The target is an alpha-amylase/subtilisin inhibitor from Pooideae: MEMPQTRETSSCNLPRSCSLNMFCLLLHLLAITTLPCSDNNTTQLVYDTEGNELNSKSNYYILPAKPASSGGLKAVPTDLRCLHFVVQERSETLLSTPLRFTPLPEHASATEPIRLSSDIWIEFHDLRSFCSDVLDWHLTGQVPESSSGEPKHVAAGSEEGLRSFAVFRVERHGIDLSGYKIVSCVDKGPCRDLGLHVYKDKTWLTISDKPFMVVFRKRTI

The starting design is a 64-residue minibinder: MSAEEEAEDREARRVLREGGSGEDRREVLSRLVRTVQENPGSPKAKRYARILREMKAYYRARAQ

Folding the sequences together gives this model.
């Protein structure tokens, strides 16, 4: 007998009391083959700092879950047109660069809120920027001020207006409910946590073994 | 542009739009993105970048 919850955290409803006769074994065998758990049954939502659902229609700031002396994530331009890197703002009193999320739906269906463990695209979206529609997040080993190629850094946009994308997800980190982490998902490997890497007077967003814990603050204007 | 290239591009658009129609949508996205990143400025990379922009606009429209 296969378990109904092989890869999901969904709630699978099976009859609990079926003890009076022998064909209950037959019903259990049938139930196993008909009740697989799926993302649609168990997927939880992501919430902003006001307790509202994170959605694809709004812009947000990504802020540290434990505010202290540092601020949210911002886009830092390079000498290359529309190529930016993601860094943490130095001051907790400064809001960072607004961004938006685009879900990759499992079906050609209507808009849905942003869900945990679901594939998304992330982009900086500041309507006052020349580059506002091309600052899609992706990973690169080509980092300003470094030639090592490691760790992979989160960049946004590209040098020649070519687009680069990566797939991300929003996750909880274990049982910590005070914030979220963002993970980068490639097609063949496990998703990798994004964290902070301090290098040459900047705090970069990179692939890391220590997740950067965040909250999402809705931009109201 | 060759007819073979047009057919490849049309198939990629179909898979990306429809999702789950044989080839995994994420796998197609990754292939297109890898080509753009590894060969920037090439004619193939430029075609693939256009496909990715179109699909982003498609997903954005549906997300509104």
């Amino acid at each position: 007998m296969e378990m109904p919850q092989t890869r999901e955290t969904s709630s699978c409803n099976l009859p609990r009391s079926c003890s009076l006769n022998m064909f209950c074994l037959l019903l259990h065998l049938l139930a196993i083959t008909t009740l697989p758990c799926s993302d649609n049954n168990t997927t939880q939502l992501v919430y902003d700092t006001e307790g509202n659902e994170l959605n694809s229609k709004s812009n947000y700031y990504i802020l540290p879950a434990k505010p202290a002396s540092s601020g949210g994530l911002k886009a830092v331009p390079t000498d290359l047109r529309c190529l930016h890197f993601v860094v943490q703002e130095r001051s907790e009193t400064l809001l960072s660069t607004p961004l938006r999320f685009t879900p990759l739906p499992e079906h050609a269906s209507a808009t849905e809120p942003i869900r945990l463990s679901s594939d998304i695209w992330i982009e900086f979206h500041d309507l006052r920027s020349f580059c506002s529609d091309v600052l899609d997040w992706h990973l690169t080993g080509q980092v300003p001020e470094s030639s090592s190629g490691e760790p992979k850094h989160v960049a946004a946009g590209s040098e020649e207006g070519l687009r680069s994308f990566a797939v991300f997800r929003v996750e909880r980190h274990g049982i910590d409910l005070s914030g979220y982490k963002i993970v980068s998902c490639v097609d063949k490997g496990p998703c990798r946590d994004l964290g902070l890497h301090v290098y040459k007077d900047k705090t970069w967003l990179t692939i890391s073994d220590k997740p950067f814990m965040v909250v999402f603050r809705k931009r109201t204007i | 542009m060759s007819a073979e290239e047009e057919a490849e591009d049309r198939e990629a658009r179909r898979v990306l739009r429809e999702g789950g129609s044989g080839e995994d949508r994420r796998e197609v996205l990754s292939r297109l993105v890898r080509t753009v990143q590894e060969n920037p400025g090439s004619p193939k990379a430029k075609r693939y970048a256009r496909i990715l922009r179109e699909m982003k606009a498609y997903y954005r429209a549906r997300a509104q």

The target's site combines a hydrophobic patch, formed by L104, P105, W121 and F165, with charged residues such as R100, E123, D136, R163 and D187. The binder meets it mainly with helices 2 and 3. All structures and binding outcomes here come from computation, not experiment. Each candidate makes its swaps in the template, the best binder so far, and is compared with it.

Problem: R26 in helix 2 sits near the like charge of target R169, and loop residue P40 grazes target L162. What do R26→A and P40→R do?

Solution: Predicted binding is unchanged, and the template stays. A26 has no stable contact, while R40 only brushes target Q142. Removing a possible charge repulsion brings no net benefit in this pairing.

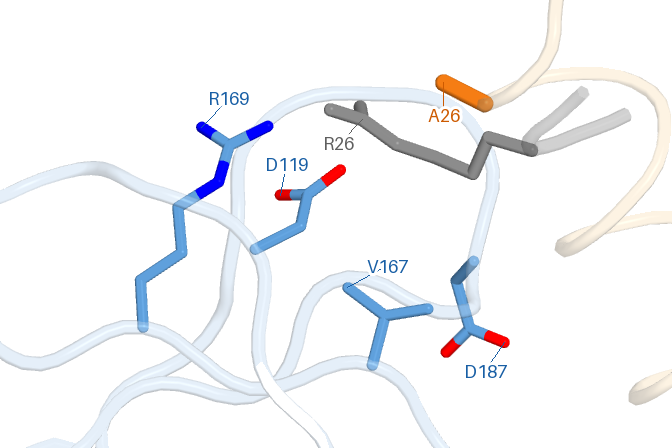
R26→A near target D119, V167, R169 and D187, with the old side chain gray, the new one orange and target residues blue. The close-ups each come from a single predicted structure, whose polar contacts are dashed; the description keeps to bonds found in a majority of the models.

Problem: R25 in helix 2 hydrogen-bonds to the backbone of target P105. R60 in helix 3 hydrogen-bonds to target T102 and the backbones of S56 and F101, and lies against T102 and the like-charged R100. What follows from R25→V with R60→W?

Solution: Predicted binding is greatly reduced, and the candidate cannot be placed reliably on the target. Valine and tryptophan probably fail to replace the arginines' hydrogen bonds, though the two effects cannot be separated.

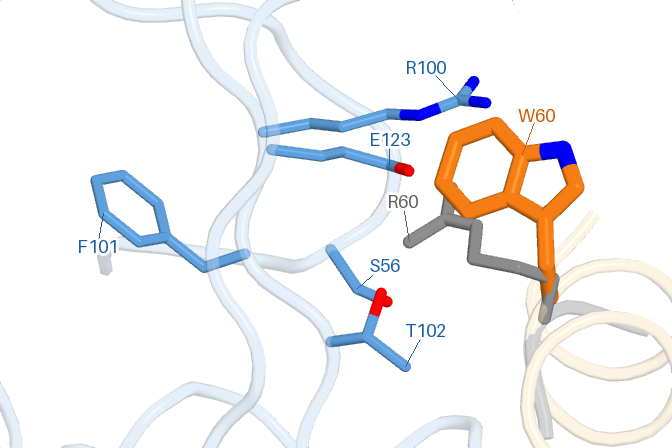
R60→W beside target S56, R100, F101, T102 and E123.

Problem: A63, at the end of helix 3, lightly touches target S56, K57 and T111. How does A63→N fare?

Solution: The swap leaves predicted binding unchanged and is not kept. N63 hydrogen-bonds to target S56, and binder L52 gains contact with target W121. A bond at this edge may do little more than replace one to water.

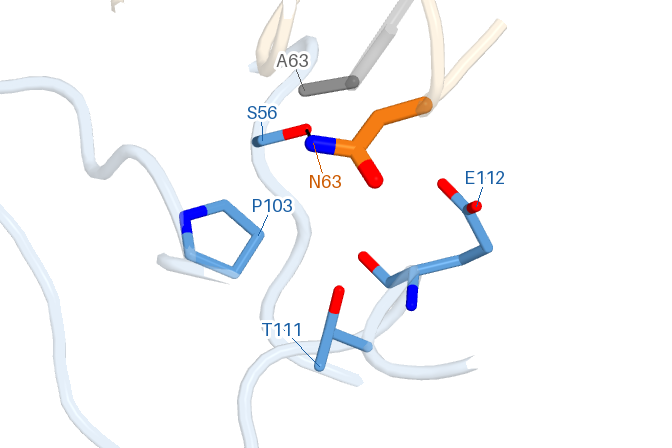
A63→N with target S56, P103, T111 and E112.

Problem: R25 bonds to the backbone of target P105, and R60 to target S56, F101 and T102. What happens with R25→H and R60→F?

Solution: There is a large reduction in predicted binding, and no dependable bound arrangement emerges. Histidine has less reach than arginine, and the phenylalanine ring has no hydrogen-bond donor, so lost polar contacts at either position may be responsible.

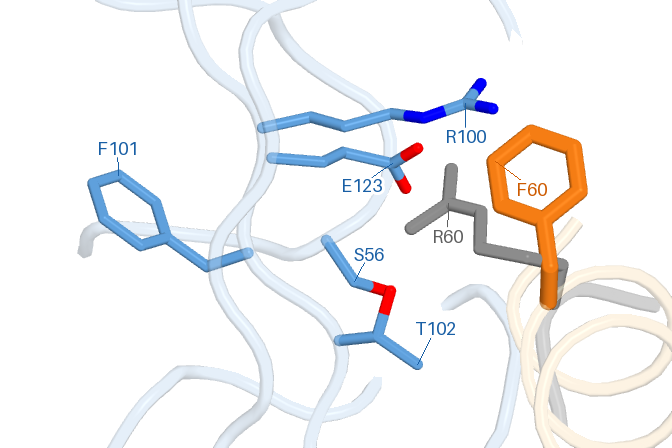
R60→F among target S56, R100, F101, T102 and E123.

Problem: Beyond R60 and its bonds around target T102, the binder's terminal Q64 uses its backbone to hydrogen-bond to target K57. What is the effect of R60→G with Q64→M?

Solution: Predicted binding is sharply reduced, leaving the binder's placement uncertain. Glycine removes the side chain at position 60 and may also loosen the helix. A contribution from M64 cannot be excluded.

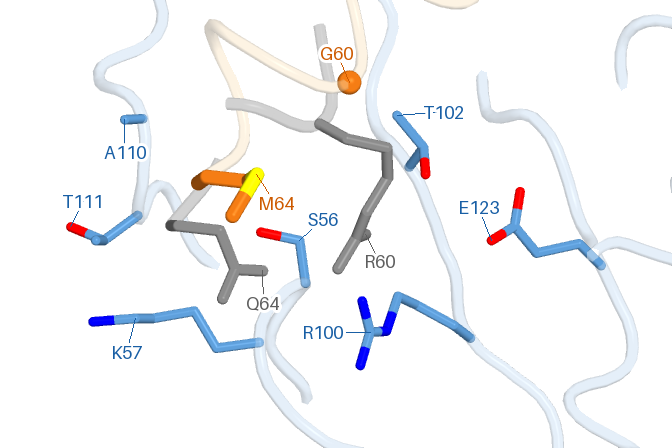
R60→G and Q64→M near target S56, K57, R100, T102 and T111.

Problem: S42 lies in a binder loop, without lasting contact with the target. Does S42→T matter?

Solution: Predicted binding is unchanged, so serine stays. T42 also makes no stable contact, and its extra methyl group presumably has nothing on the target to rest against.

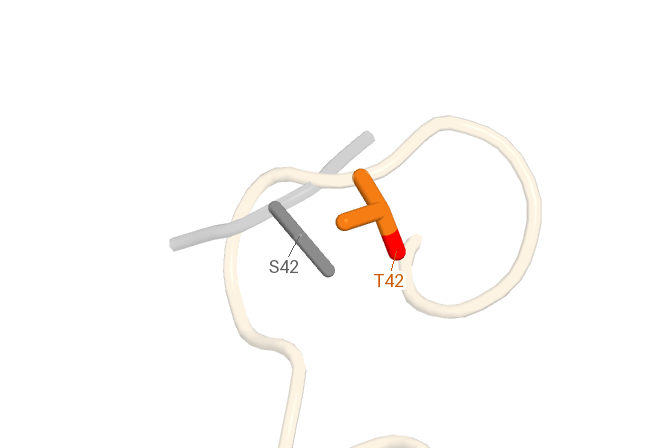
S42→T, with no target residue close enough to draw.

Problem: In helix 3, A49 brushes target L162 and R163, while A57 has no regular partner on the target. What do A49→R and A57→P bring?

Solution: Together they greatly reduce predicted binding, and the complex has no reliable arrangement. Proline lacks the backbone hydrogen that a helix needs and may distort helix 3. R49 could also crowd or repel target R163, and either effect might suffice.

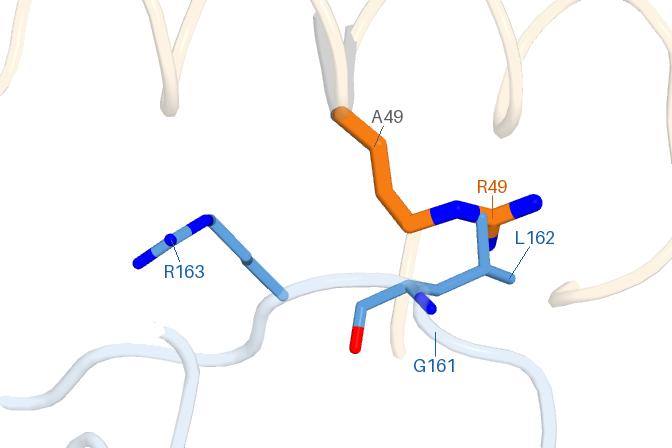
A49→R near target G161, L162 and R163, with the candidate laid onto the template's pose.

Problem: R62, late in helix 3, rests on target A108 and hydrogen-bonds to its backbone. How does R62→W compare?

Solution: Predicted binding comes out unchanged, and the swap is set aside. W62 lies against target A110 and T111, while binder K56 adds packing with target E123. The new packing may roughly offset the lost hydrogen bond.

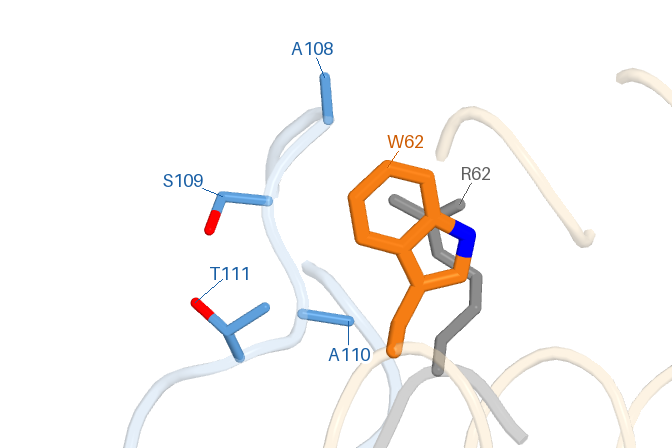
R62→W beside target A108, S109, A110 and T111.

Problem: The template still has R62 against target A108, bonded to its backbone. What about R62→Y?

Solution: Again predicted binding is unchanged, and the template stands. Y62 keeps the backbone bond and spreads across target A108, S109 and A110. Tyrosine appears to stand in for arginine, with no evident reward for its broader contact.

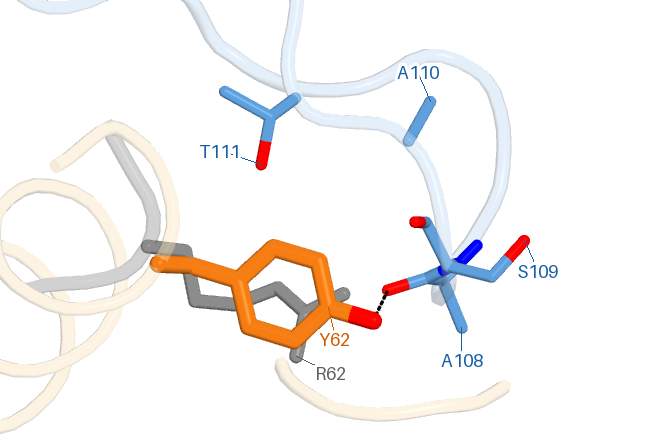
R62→Y alongside target A108, S109, A110 and T111.

Problem: In helix 2, S30 sits against target D187, and Q37 skims target H138, L139 and S164. What results from S30→A with Q37→I?

Solution: Predicted binding is reduced. Neither new residue holds a contact, and binder R62 loses its packing against target A108. This stretch of helix may need polar groups to engage the target, but the candidate does not show which swap matters.

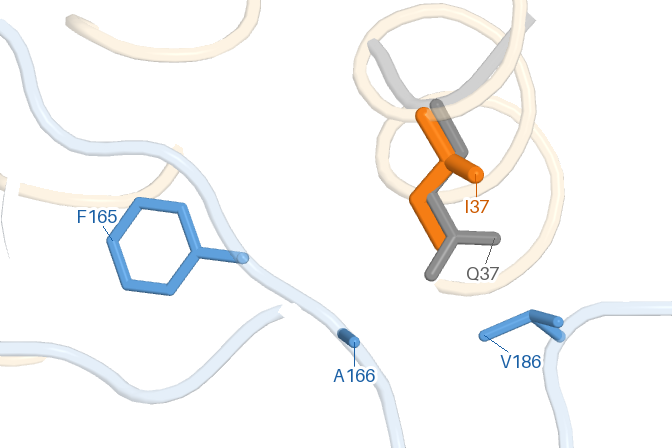
Q37→I near target F165, A166 and V186, with the old binder laid onto the new pose.

Problem: R60 lies along target R100 and bonds to target S56, F101 and T102. What does R60→L do alone?

Solution: This single swap reduces predicted binding, and no trustworthy placement is found. Leucine suits a helix, but its side chain cannot hydrogen-bond. Arginine's reach and polar tip therefore seem to outweigh any repulsion from target R100.

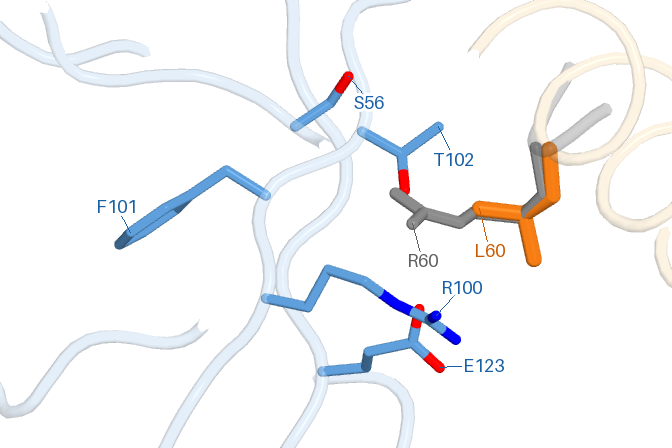
R60→L with target S56, R100, F101, T102 and E123.

Problem: R62 offers target A108 both packing and a hydrogen bond. How does R62→L fare?

Solution: Predicted binding is improved, and this candidate becomes the template. L62 settles against target A110, while binder Q64 loses its backbone bond to target K57. A smaller nonpolar side chain may fit this loop better, but tryptophan and tyrosine also reach A110, so that contact alone does not explain the gain.

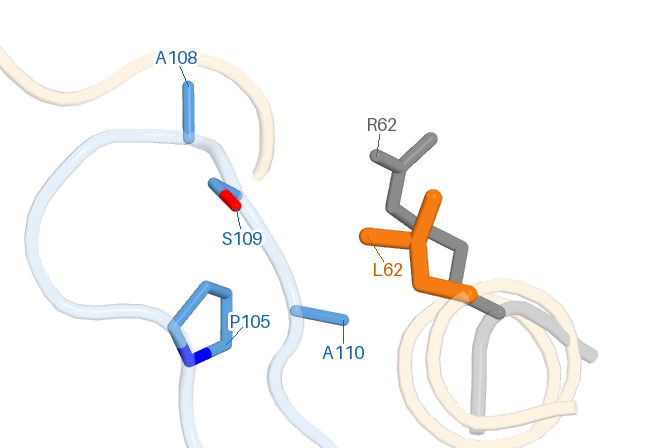
R62→L near target P105, A108, S109 and A110.

Problem: G19 in helix 1 has no stable target contact, and V36 in helix 2 just reaches target R163. What follows from G19→N with V36→Q?

Solution: The pair improves predicted binding, and both swaps join the template. Q36 hydrogen-bonds to the backbone of target R163, and N19 grazes target P105, E106 and H107. Binder R25, L29 and L52 gain packing with target L104, F165 and R163 respectively, although binder Q37 loses a bond to target S164. Glutamine's longer, polar side chain plausibly helps, but its share is not isolated.

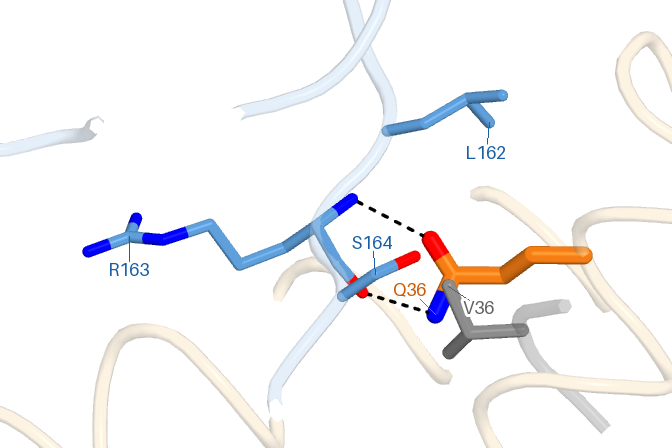
V36→Q beside target L162, R163 and S164.

Problem: R17 in helix 1 makes no lasting target contact, while E27 in helix 2 forms a salt bridge with target K188. What do R17→M and E27→D do?

Solution: Predicted binding is improved, and both are carried forward in the new template. M17 has no regular partner either, and the shorter D27 gives up the salt bridge and lies near the like charge of target D187. These contacts do not explain the improvement.

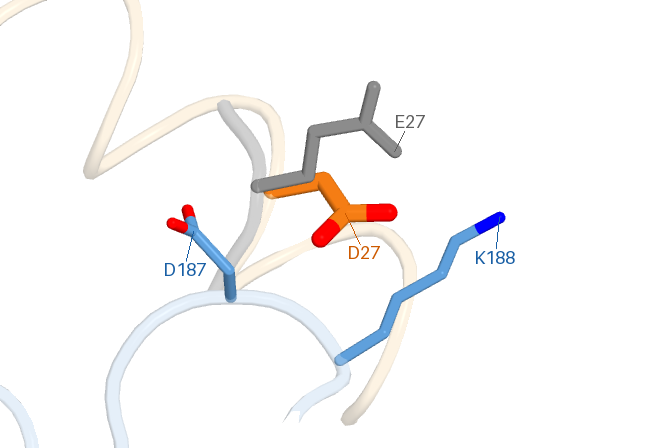
E27→D with target D187 and K188.

Problem: In the current template, V33 in helix 2 rests on target S164, and the backbone of A63 bonds to target S56. What happens with V33→R and A63→H?

Solution: Predicted binding is greatly reduced. R33 forms a salt bridge with target D187 and bonds to the backbones of target F165 and V186. H63 lies against target R100 and T102, bonding to the latter, and binder R60 gains salt bridges with target E123 and D136. However, packing is lost between binder L52 and target F165, and between binder R26 and target V167. The larger side chains may shift the binder, gaining polar contacts at the cost of a close fit.

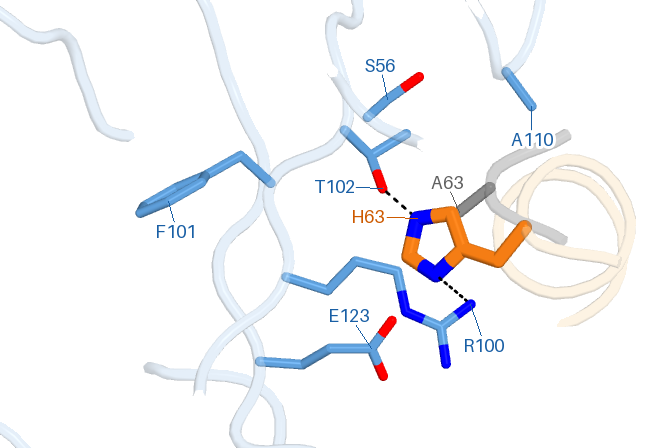
A63→H near target S56, R100, F101 and T102, with the old binder laid onto the new pose.

Problem: D27 sits near negatively charged target D187, and Q36 bonds to the backbone of target R163. What is the effect of D27→E with Q36→H?

Solution: A large reduction in predicted binding follows. E27 restores the salt bridge with target K188, but H36 leans on target L162 in place of the backbone bond. Binder L52 loses its packing with target R163, and binder K56 its bond to the backbone of target D133. Histidine may be unable to mimic glutamine's flexible amide, though the return to E27 could also contribute.

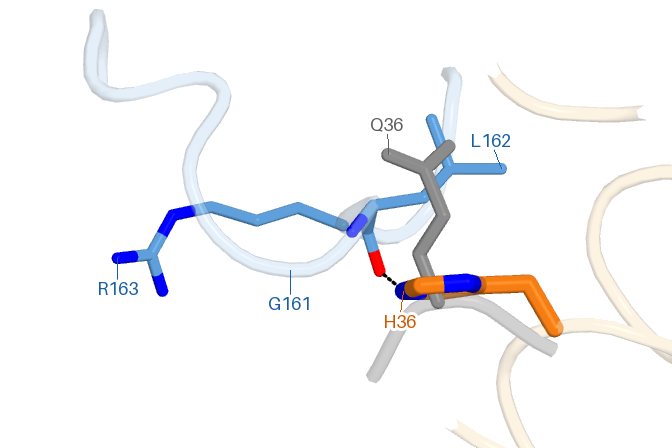
Q36→H beside target G161, L162 and R163.

Problem: Y59 in helix 3 lies against target L104 and P105. How does Y59→L compare?

Solution: Predicted binding is strongly reduced. L59 still meets both residues and also reaches target W121, yet binder G22 loses its backbone bond to target E106, and binder R60 its bond to target F101. The broad tyrosine ring may set a spacing that supports contacts elsewhere, which hydrophobicity alone cannot supply.

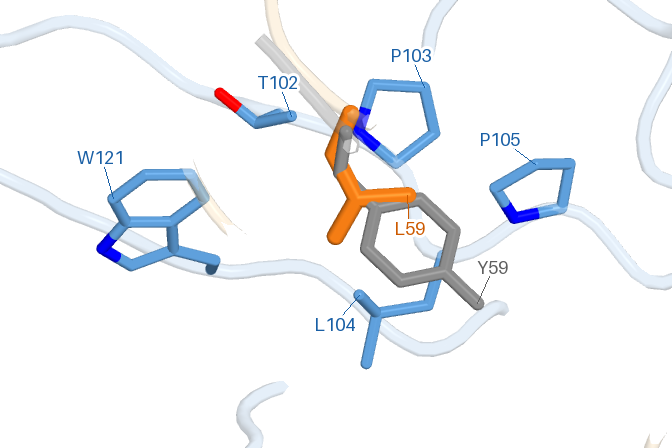
Y59→L among target T102, P103, L104, P105 and W121.

Problem: R60 retains its bonds to target S56, F101 and T102 in the present template. What does R60→L do in this setting?

Solution: Here predicted binding is greatly reduced, with no reliable placement on the target. The swaps adopted since the earlier R60→L candidate apparently cannot make up for losing this arginine's hydrogen bonds.

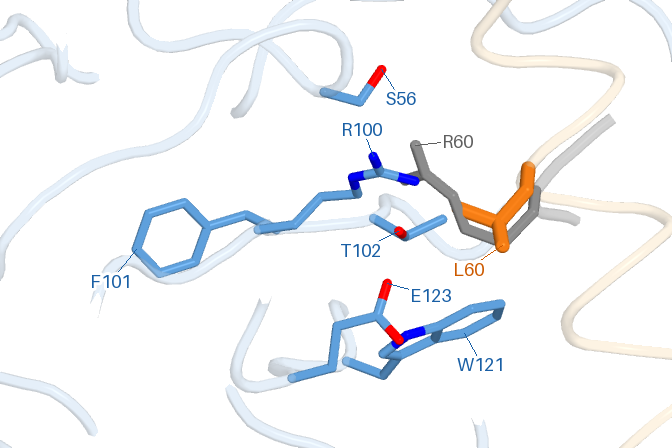
R60→L near target S56, R100, F101, T102, W121 and E123.

The best design carries R17→M, G19→N, E27→D, V36→Q and R62→L, and has a confidently modelled interface and greatly improved predicted binding over the start: MSAEEEAEDREARRVLMENGSGEDRRDVLSRLVRTQQENPGSPKAKRYARILREMKAYYRALAQ

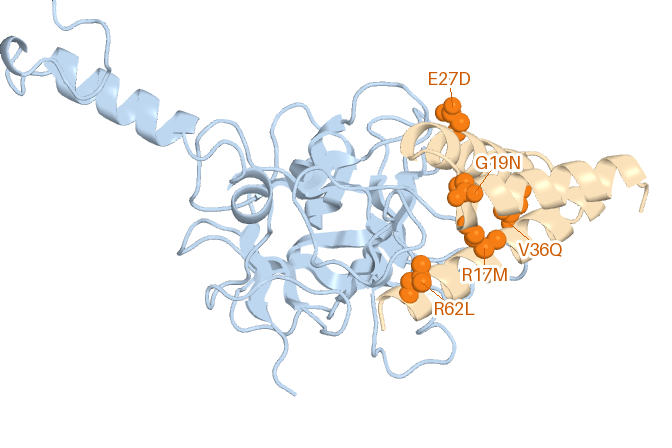
The whole final complex, with the target pale blue, the binder pale orange and side chains that differ from the start as orange spheres.

For this target, the predictions favor arginine at binder position 60, bonding to target S56, F101 and T102, and tyrosine at 59, covering target L104 and P105. Single swaps support both. Binder L29, L52 and M55 supply nonpolar packing around target F165 and W121, and binder K56 pairs with target E123 and D136, although these positions are never varied. Binder R25 adds hydrogen bonds to the target backbone at L104 and P105.

At the edges, the predictions favor leucine at binder position 62 over arginine or the aromatic residues tried. With less certainty, because the swaps come in pairs, they favor glutamine at 36, polar residues at 30 and 37, and small side chains at 33, 49 and 63. M17, N19 and D27 accompany gains without clear individual roles. The predictions argue against replacing R60, probably against proline within helix 3, and against adding salt bridges at the expense of packing around target F165.